Designing a nanobody against cyanophage Pam3 gp18

A methionine, the very first residue of the target chain, lies at one edge of this binding site, beside strands bearing valine, tyrosine and isoleucine side chains. The target is a cyanophage baseplate Pam3 plug gp18 domain-containing protein, possibly just one domain of it, and the binder is a nanobody. All structures and outcomes here are computed, and none has been confirmed by experiment.

The target sequence: MNLQEIPLTPNNQHFSITLAGQLLNMRIIWRDAAGWVMDLMNSADEVLISGAPLVPGVDLLAQYKHLGIKGALVVAVENTAEQYPSKTNLGLASHLYFIPESP

The starting nanobody: QVQLQESGGGLVQPGGSLRLSCAASGLTVSRYLMSWYRQAPGKERELVATTLGLDGYRQYADSVKGRFTISRDNAKNTVSLQMNSLKPEDTAVYYCNLEISERGVTEEYWGQGTQVTVSS

Modelled complex:
């Protein structure tokens, strides 16, 4: 596997990214009650995934395998006292990874 | 420098159990992907099980689901593979693999492998 960190900052952000050879747009927005939330769009900004919370330890794409993105999106947190990505720790003590599917 | 040391391989009868361990030294981060791969003679190396971070993400090859369990001891930087209900098809060299990704740079490390033989 070739682990890919998606570099984030503790800010609302919108950027292009290639996952398993597929060009996508990703948006990360803080929602007070929900925490950090991800939208994923195709290269034409058509929404593929809307409102996926950045929950550690699970594949964020698990319900979206029909989209054909070959891999898993996983959040990891370095400090167990903060069990979720906080408003201030995103990209610092919490990280987003793409784990490509093995050929 | 990161170094991986595998242990726990051996000869076992069908239906038996083994526990493999992979100890990582020289790590400076706690966020890493650790995986077990295996390669049987004349076959391509295949992923067996993987775990990421402190949060309990786990993935298994379909051929081992329900029989193998990956677990992690974060205090010792050790990842184990409990292998139950072993079959002759599980005979292979098992390799520990560790990947770290930091600021878009991925580093990969391999152990030397440990032989698992399932035979009557």
């Amino acid at each position: 596997m070739n682990l890919q960190e998606i570099p984030l900052t503790p800010n609302n952000q919108h950027f292009s990214i290639t996952l398993a050879g597929q060009l996508l747009n990703m948006r990360i927005i803080w929602r007070d009650a929900a925490g950090w939330v991800m939208d994923l769009m195709n290269s034409a900004d058509e929404v593929l995934i809307s409102g996926a919370p950045l929950v550690p330890g699970v594949d964020l794409l698990a319900q979206y395998k029909h989209l054909g993105i070959k891999g898993a999106l996983v959040v990891a947190v370095e400090n167990t006292a903060e069990q979720y990505p906080s408003k201030t720790n995103l990209g610092l003590a919490s990280h987003l990874y793409f784990i490509p599917e093995s050929p | 420098q990161v170094q991986l040391q595998e242990s726990g391989g051996g000869l076992v009868q069908p239906g038996g159990s083994l526990r493999l361990s992979c100890a990582a030294s020289g790590l400076t981060v706690s966020r890493y992907l650790m995986s077990w791969y295996r390669q049987a003679p004349g076959k391509e190396r295949e992923l067996v099980a993987t775990t990421l971070g402190l949060d309990g993400y786990r993935q298994y090859a379909d051929s081992v689901k329900g029989r193998f369990t990956i677990s992690r001891d974060n205090a010792k930087n050790t990842v184990s593979l409990q292998m139950n209900s072993l079959k002759p098809e599980d005979t292979a060299v098992y390799y520990c693999n560790l990947e770290i990704s930091e600021r878009g740079v991925t580093e990969e490390y391999w152990g030397q492998g440990t032989q698992v033989t399932v035979s009557s």

Numbering runs sequentially along each chain, not by an antibody scheme. Each candidate is made from, and compared with, the best design so far, the incumbent.

1. Leu33, in the binder's CDR1, packs against target Met1, Leu3 and Ile99; what happens with its isomer, in p.Leu33Ile? Predicted binding is much weaker, and no reliable pose emerges. Isoleucine is equally hydrophobic but branches nearer the backbone, so shape probably matters here.

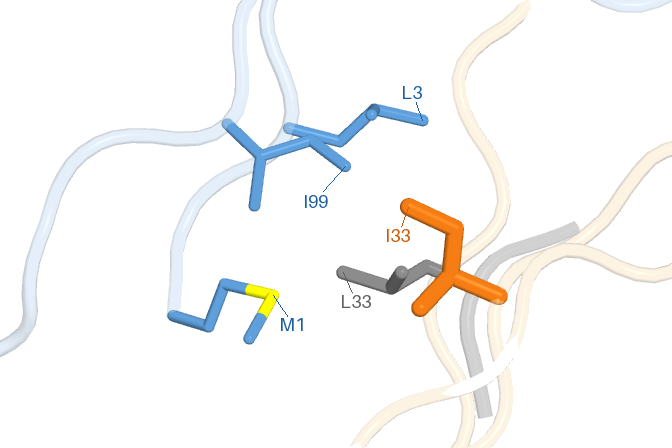
The change p.Leu33Ile beside target Met1, Leu3 and Ile99, with the old side chain gray, the new one orange and target residues blue. Throughout, dashed lines are the polar contacts of just the one model drawn; the text counts only contacts that most of the models share.

2. What if p.Leu33Phe puts a ring in that spot while p.Thr50Asp charges a CDR2 position that touches target Met1? The candidate is expected to be a far weaker binder and cannot be placed confidently. The ring may crowd its neighbours, or the carboxylate may suit methionine poorly; the pair cannot tell us which.

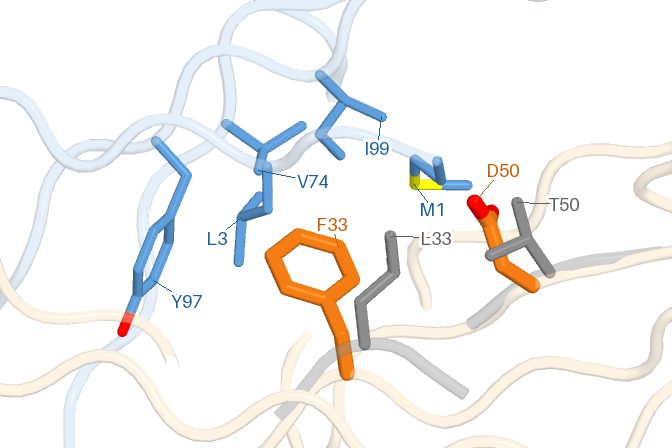
The changes p.Leu33Phe and p.Thr50Asp near target Met1, Leu3 and Ile99.

3. How does p.Leu33Pro fare together with p.Leu54Val, at a CDR2 residue that only grazes target Val77, Glu78 and Thr80? Predicted binding is far weaker, with the pose uncertain. Proline lacks leucine's reach and its backbone NH, which makes it the likelier cause, though neither change is tested alone.

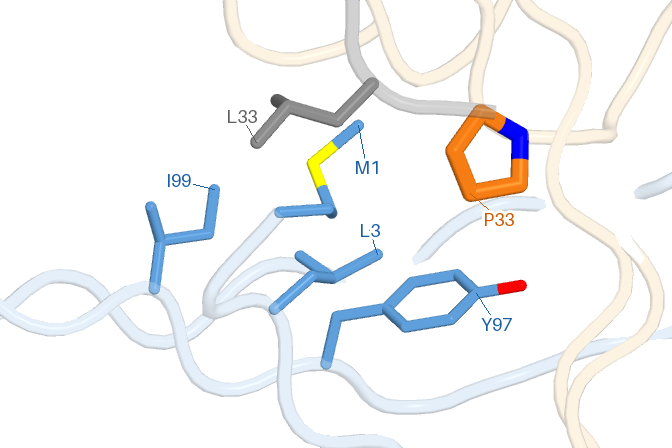
The change p.Leu33Pro with target Met1, Leu3, Tyr97 and Ile99.

4. Binder Tyr57, in CDR2, lies across target Gly57, Val58, Asp59, Val74 and Ile99; what does p.Tyr57Val do? We get a much weaker predicted binder with no dependable placement. Valine presumably cannot cover the surface that a broad ring spans.

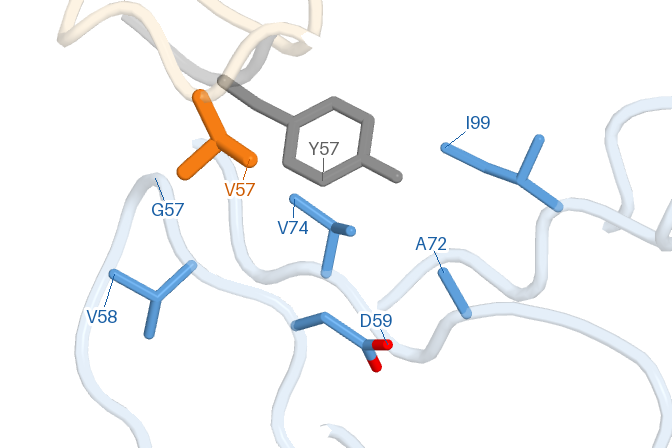
The change p.Tyr57Val, laid onto the earlier pose, near target Gly57, Val58, Asp59, Val74 and Ile99.

5. In CDR3, binder Glu99 rests against target Met1, Asn2 and Leu3 and hydrogen-bonds to the Leu3 backbone, so what follows from p.Glu99Ala? Predicted binding is weaker, and the pose is in doubt. A methyl group cannot accept a hydrogen bond, which probably loosens the hold on the target's N-terminus.

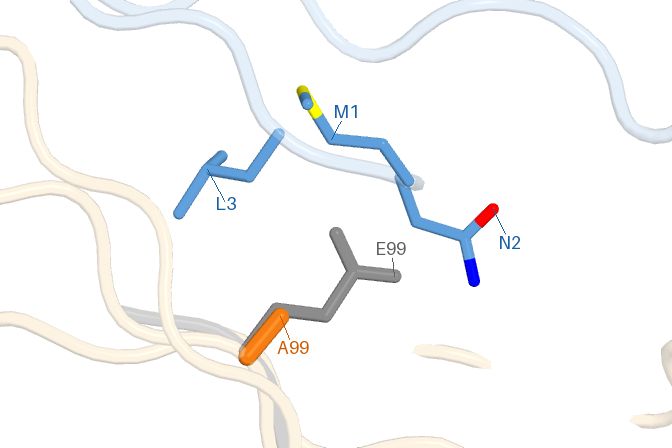
The change p.Glu99Ala beside target Met1, Asn2 and Leu3.

6. What about p.Leu33Trp, which sets the largest side chain where leucine meets target Met1, Leu3 and Ile99? This is expected to be a much weaker binder, without a trustworthy pose. Taken with the other substitutions here, it suggests a space fitted closely to leucine.

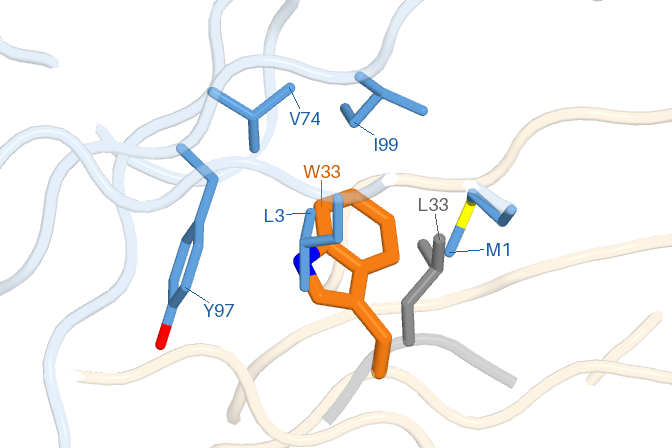
The change p.Leu33Trp among target Met1, Leu3, Val74, Tyr97 and Ile99.

7. Binder Asp55 (CDR2) touches target Pro56 and hydrogen-bonds to the Val77 backbone, while binder Thr106 (CDR3) bonds to the target's Leu3 backbone; what comes of p.Asp55Arg with p.Thr106Ala? Predicted binding is about the same, and the incumbent stays. Arg55 merely brushes target Gly57, and Ala106 makes no lasting contact. Both hydrogen bonds seem dispensable, unless the two changes offset each other.

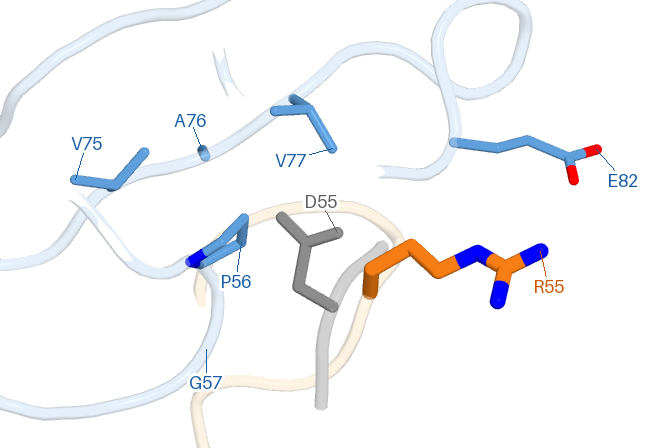
The change p.Asp55Arg near target Pro56, Gly57 and Val77.

8. Binder Leu52, in CDR2, sits on target Val74, Tyr97 and Ile99; how does p.Leu52Ile compare? Predicted binding hardly moves, so the change is not kept. Ile52 retains those partners and adds target Leu3, while binder Asp55 gains contact with target Gly57 but loses its bond to Val77. This patch apparently accepts either hydrophobic shape.

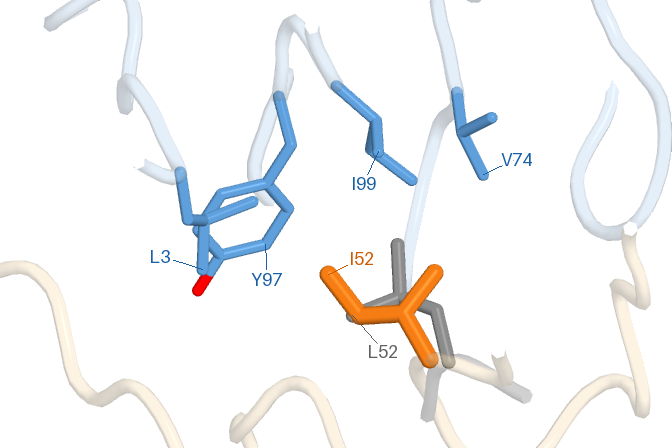
The change p.Leu52Ile with target Leu3, Val74, Tyr97 and Ile99.

9. Binder Glu102, in CDR3, just skims target Glu5; what is the effect of shortening it with p.Glu102Asp? Predicted binding is essentially unchanged, and the incumbent stands. Asp102 has no persistent partner, as might be expected at the margin of an interface.

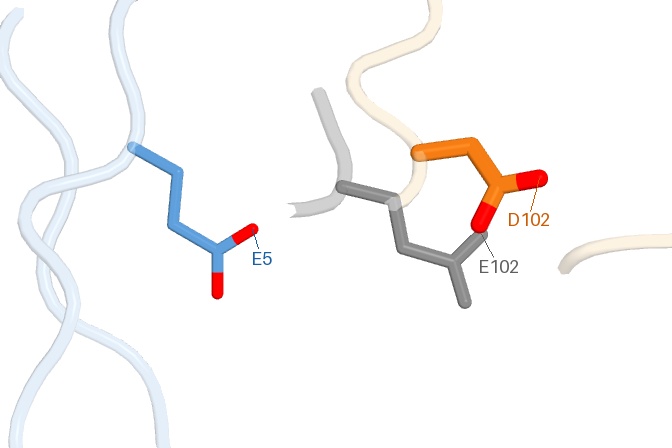
The change p.Glu102Asp near target Glu5.

10. What happens when p.Glu99Lys reverses the charge lying against target Met1, Asn2 and Leu3? Predicted binding becomes far weaker, and no convincing pose is found. Like alanine, lysine cannot accept a hydrogen bond from the backbone, and it may also be repelled by the chain's free amino terminus.

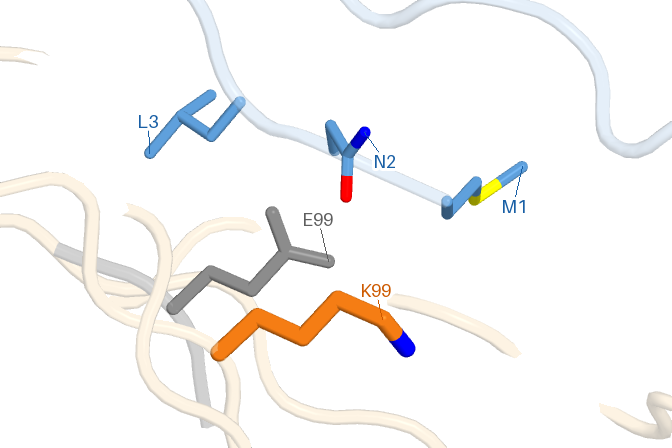
The change p.Glu99Lys beside target Met1, Asn2 and Leu3.

11. And if p.Thr106Phe trades threonine's hydrogen bond to the target's Leu3 backbone for an aromatic ring? The candidate is expected to be a stronger binder and becomes the incumbent. Phe106 packs against target Asn2, and binder Glu99 gains hydrogen bonds to the backbone of Met1 and Asn2. The ring may help settle the N-terminus against that glutamate, in a way that smaller threonine or alanine cannot.

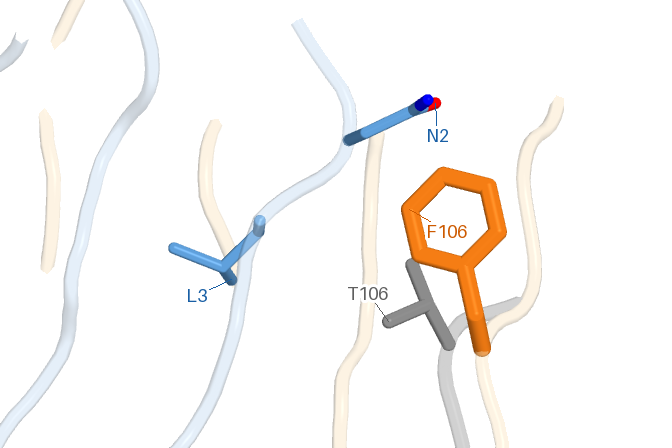
The change p.Thr106Phe with target Asn2 and Leu3.

12. In CDR2, binder Gly53 lightly touches target Ala76, and Asp55 meets Pro56 and the Val77 backbone; where do p.Gly53Leu and p.Asp55Ala take us? Predicted binding is stronger, and both changes are carried forward. Leu53 makes no stable contact, while Ala55 nestles against target Val74 and Ala76 and forms a backbone-to-backbone hydrogen bond with target Gly57. Binder Leu52 lets go of Val74, and binder Tyr57 of Gly57 and Val58. A small nonpolar residue may let the loop sit closer, but Leu53 could also shape it, so the credit belongs to the pair.

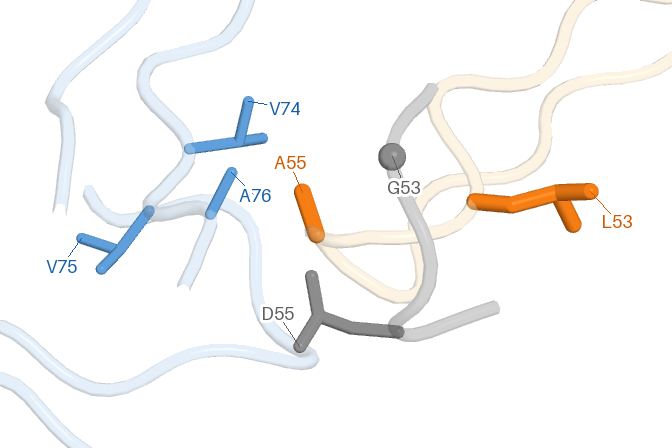
The changes p.Asp55Ala and p.Gly53Leu near target Val74, Val75 and Ala76, with the old binder laid onto the new pose.

13. What results from p.Ala55Ile, at that contact with target Gly57, Val74 and Ala76, plus p.Ser35Asn, at a CDR1 residue grazing target Met1? Predicted binding is much weaker. The pose shifts: Ile55 lies on target Val74, Tyr97 and Ile99 without the Gly57 bond, and Asn35 finds no regular partner. Binder Arg31 gains a salt bridge to target Glu5, and binder Leu52 and Tyr57 reach Leu3, but binder Leu33 loses Leu3 and Ile99, and binder Leu47 loses target Ser102. Isoleucine may not fit alanine's niche, though Asn35 could also be responsible.

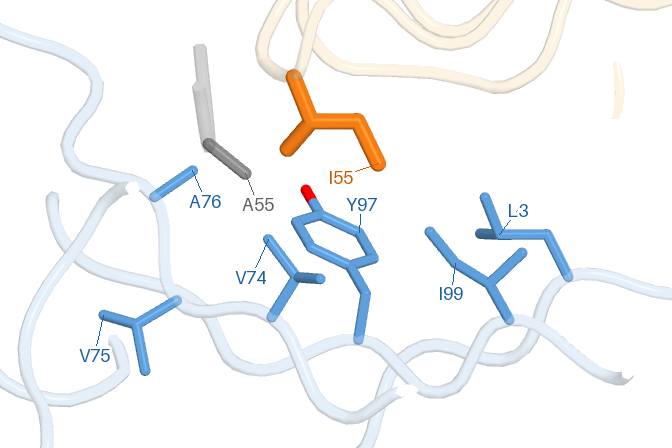
The change p.Ala55Ile among target Val74, Ala76, Tyr97 and Ile99.

14. Binder Ser30, in CDR1, has no consistent contact with the target; what does p.Ser30Ala bring? The candidate is expected to bind about as well as the incumbent, which remains. Ala30 likewise makes no lasting contact, so the hydroxyl probably contributes little.

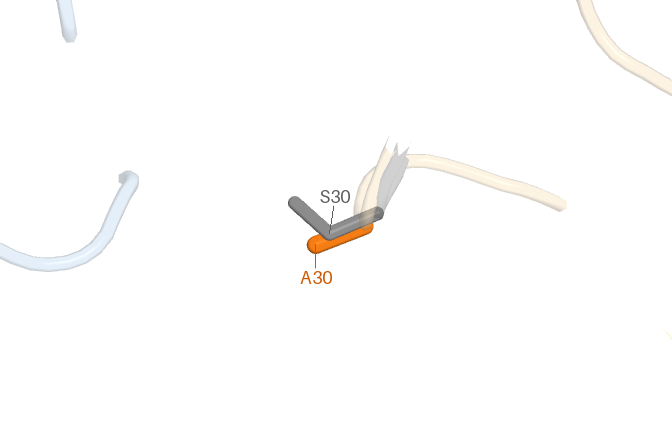
The change p.Ser30Ala, with no target residue close enough to draw.

15. Binder Leu52 now touches target Tyr97 and Ile99; how does p.Leu52Phe turn out? We have a stronger predicted binder, and a new incumbent. Phe52 keeps both contacts and adds target Leu3 and Ala76. The ring probably fills this hydrophobic patch more fully than leucine or isoleucine does.

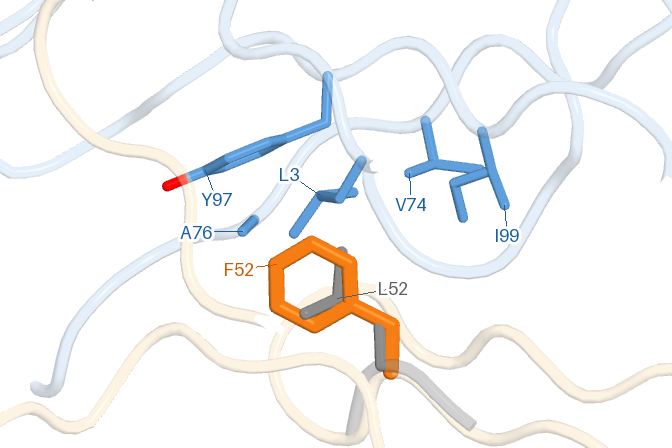
The change p.Leu52Phe with target Leu3, Ala76, Tyr97 and Ile99.

16. What does p.Phe52Thr do in place of the ring on target Leu3, Ala76, Tyr97 and Ile99? Predicted binding is far weaker, and the pose is no longer well defined. Since similarly branched isoleucine was tolerated earlier, threonine's small size and polarity are the likelier causes.

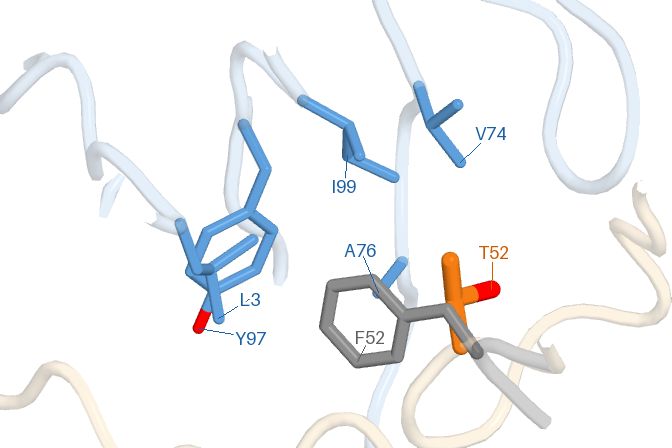
The change p.Phe52Thr with target Leu3, Ala76, Tyr97 and Ile99.

The best design is candidate 15, carrying p.Leu52Phe, p.Gly53Leu, p.Asp55Ala and p.Thr106Phe. It is expected to be a much stronger binder than the starting nanobody, and its interface is modelled with confidence.

Its sequence: QVQLQESGGGLVQPGGSLRLSCAASGLTVSRYLMSWYRQAPGKERELVATTFLLAGYRQYADSVKGRFTISRDNAKNTVSLQMNSLKPEDTAVYYCNLEISERGVFEEYWGQGTQVTVSS

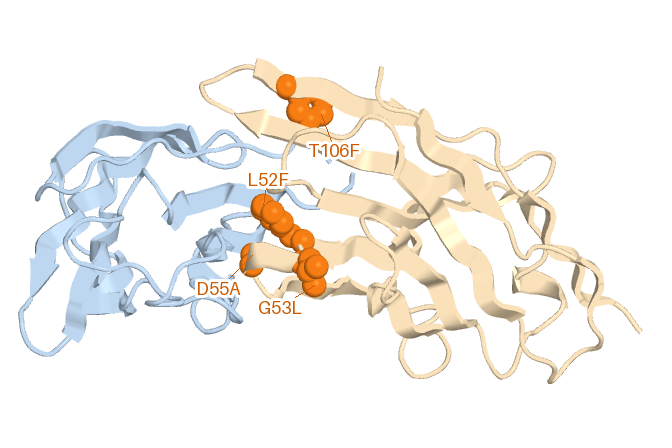
The final complex, with the target pale blue, the binder pale orange and side chains that differ from the start as orange spheres.

So what does this target want? At its N-terminus, the predictions favor a hydrogen-bond acceptor, binder Glu99, facing the backbone of Met1, Asn2 and Leu3, with an aromatic Phe106 against Asn2. Binder Ser101 and Arg103 add hydrogen bonds further along, and Leu33, Leu47 and Thr50 surround target Met1.

On the strands, the predictions favor hydrophobic cover: binder Phe52 on target Ala76, Tyr97, Ile99 and nearby Leu3, binder Tyr57 on Ala72, Val74 and Ile99, and a small Ala55, accompanied by Leu53, against Val74 and Ala76. Binder Arg31, never varied, forms a salt bridge with target Glu78 and hydrogen bonds with His95 and Tyr97.

The predictions argue against replacing binder Leu33, removing or reversing the charge of Glu99, putting a small side chain at 52 or 57, and combining Ile55 with Asn35. Conservative changes at binder positions 30 and 102 make little predicted difference.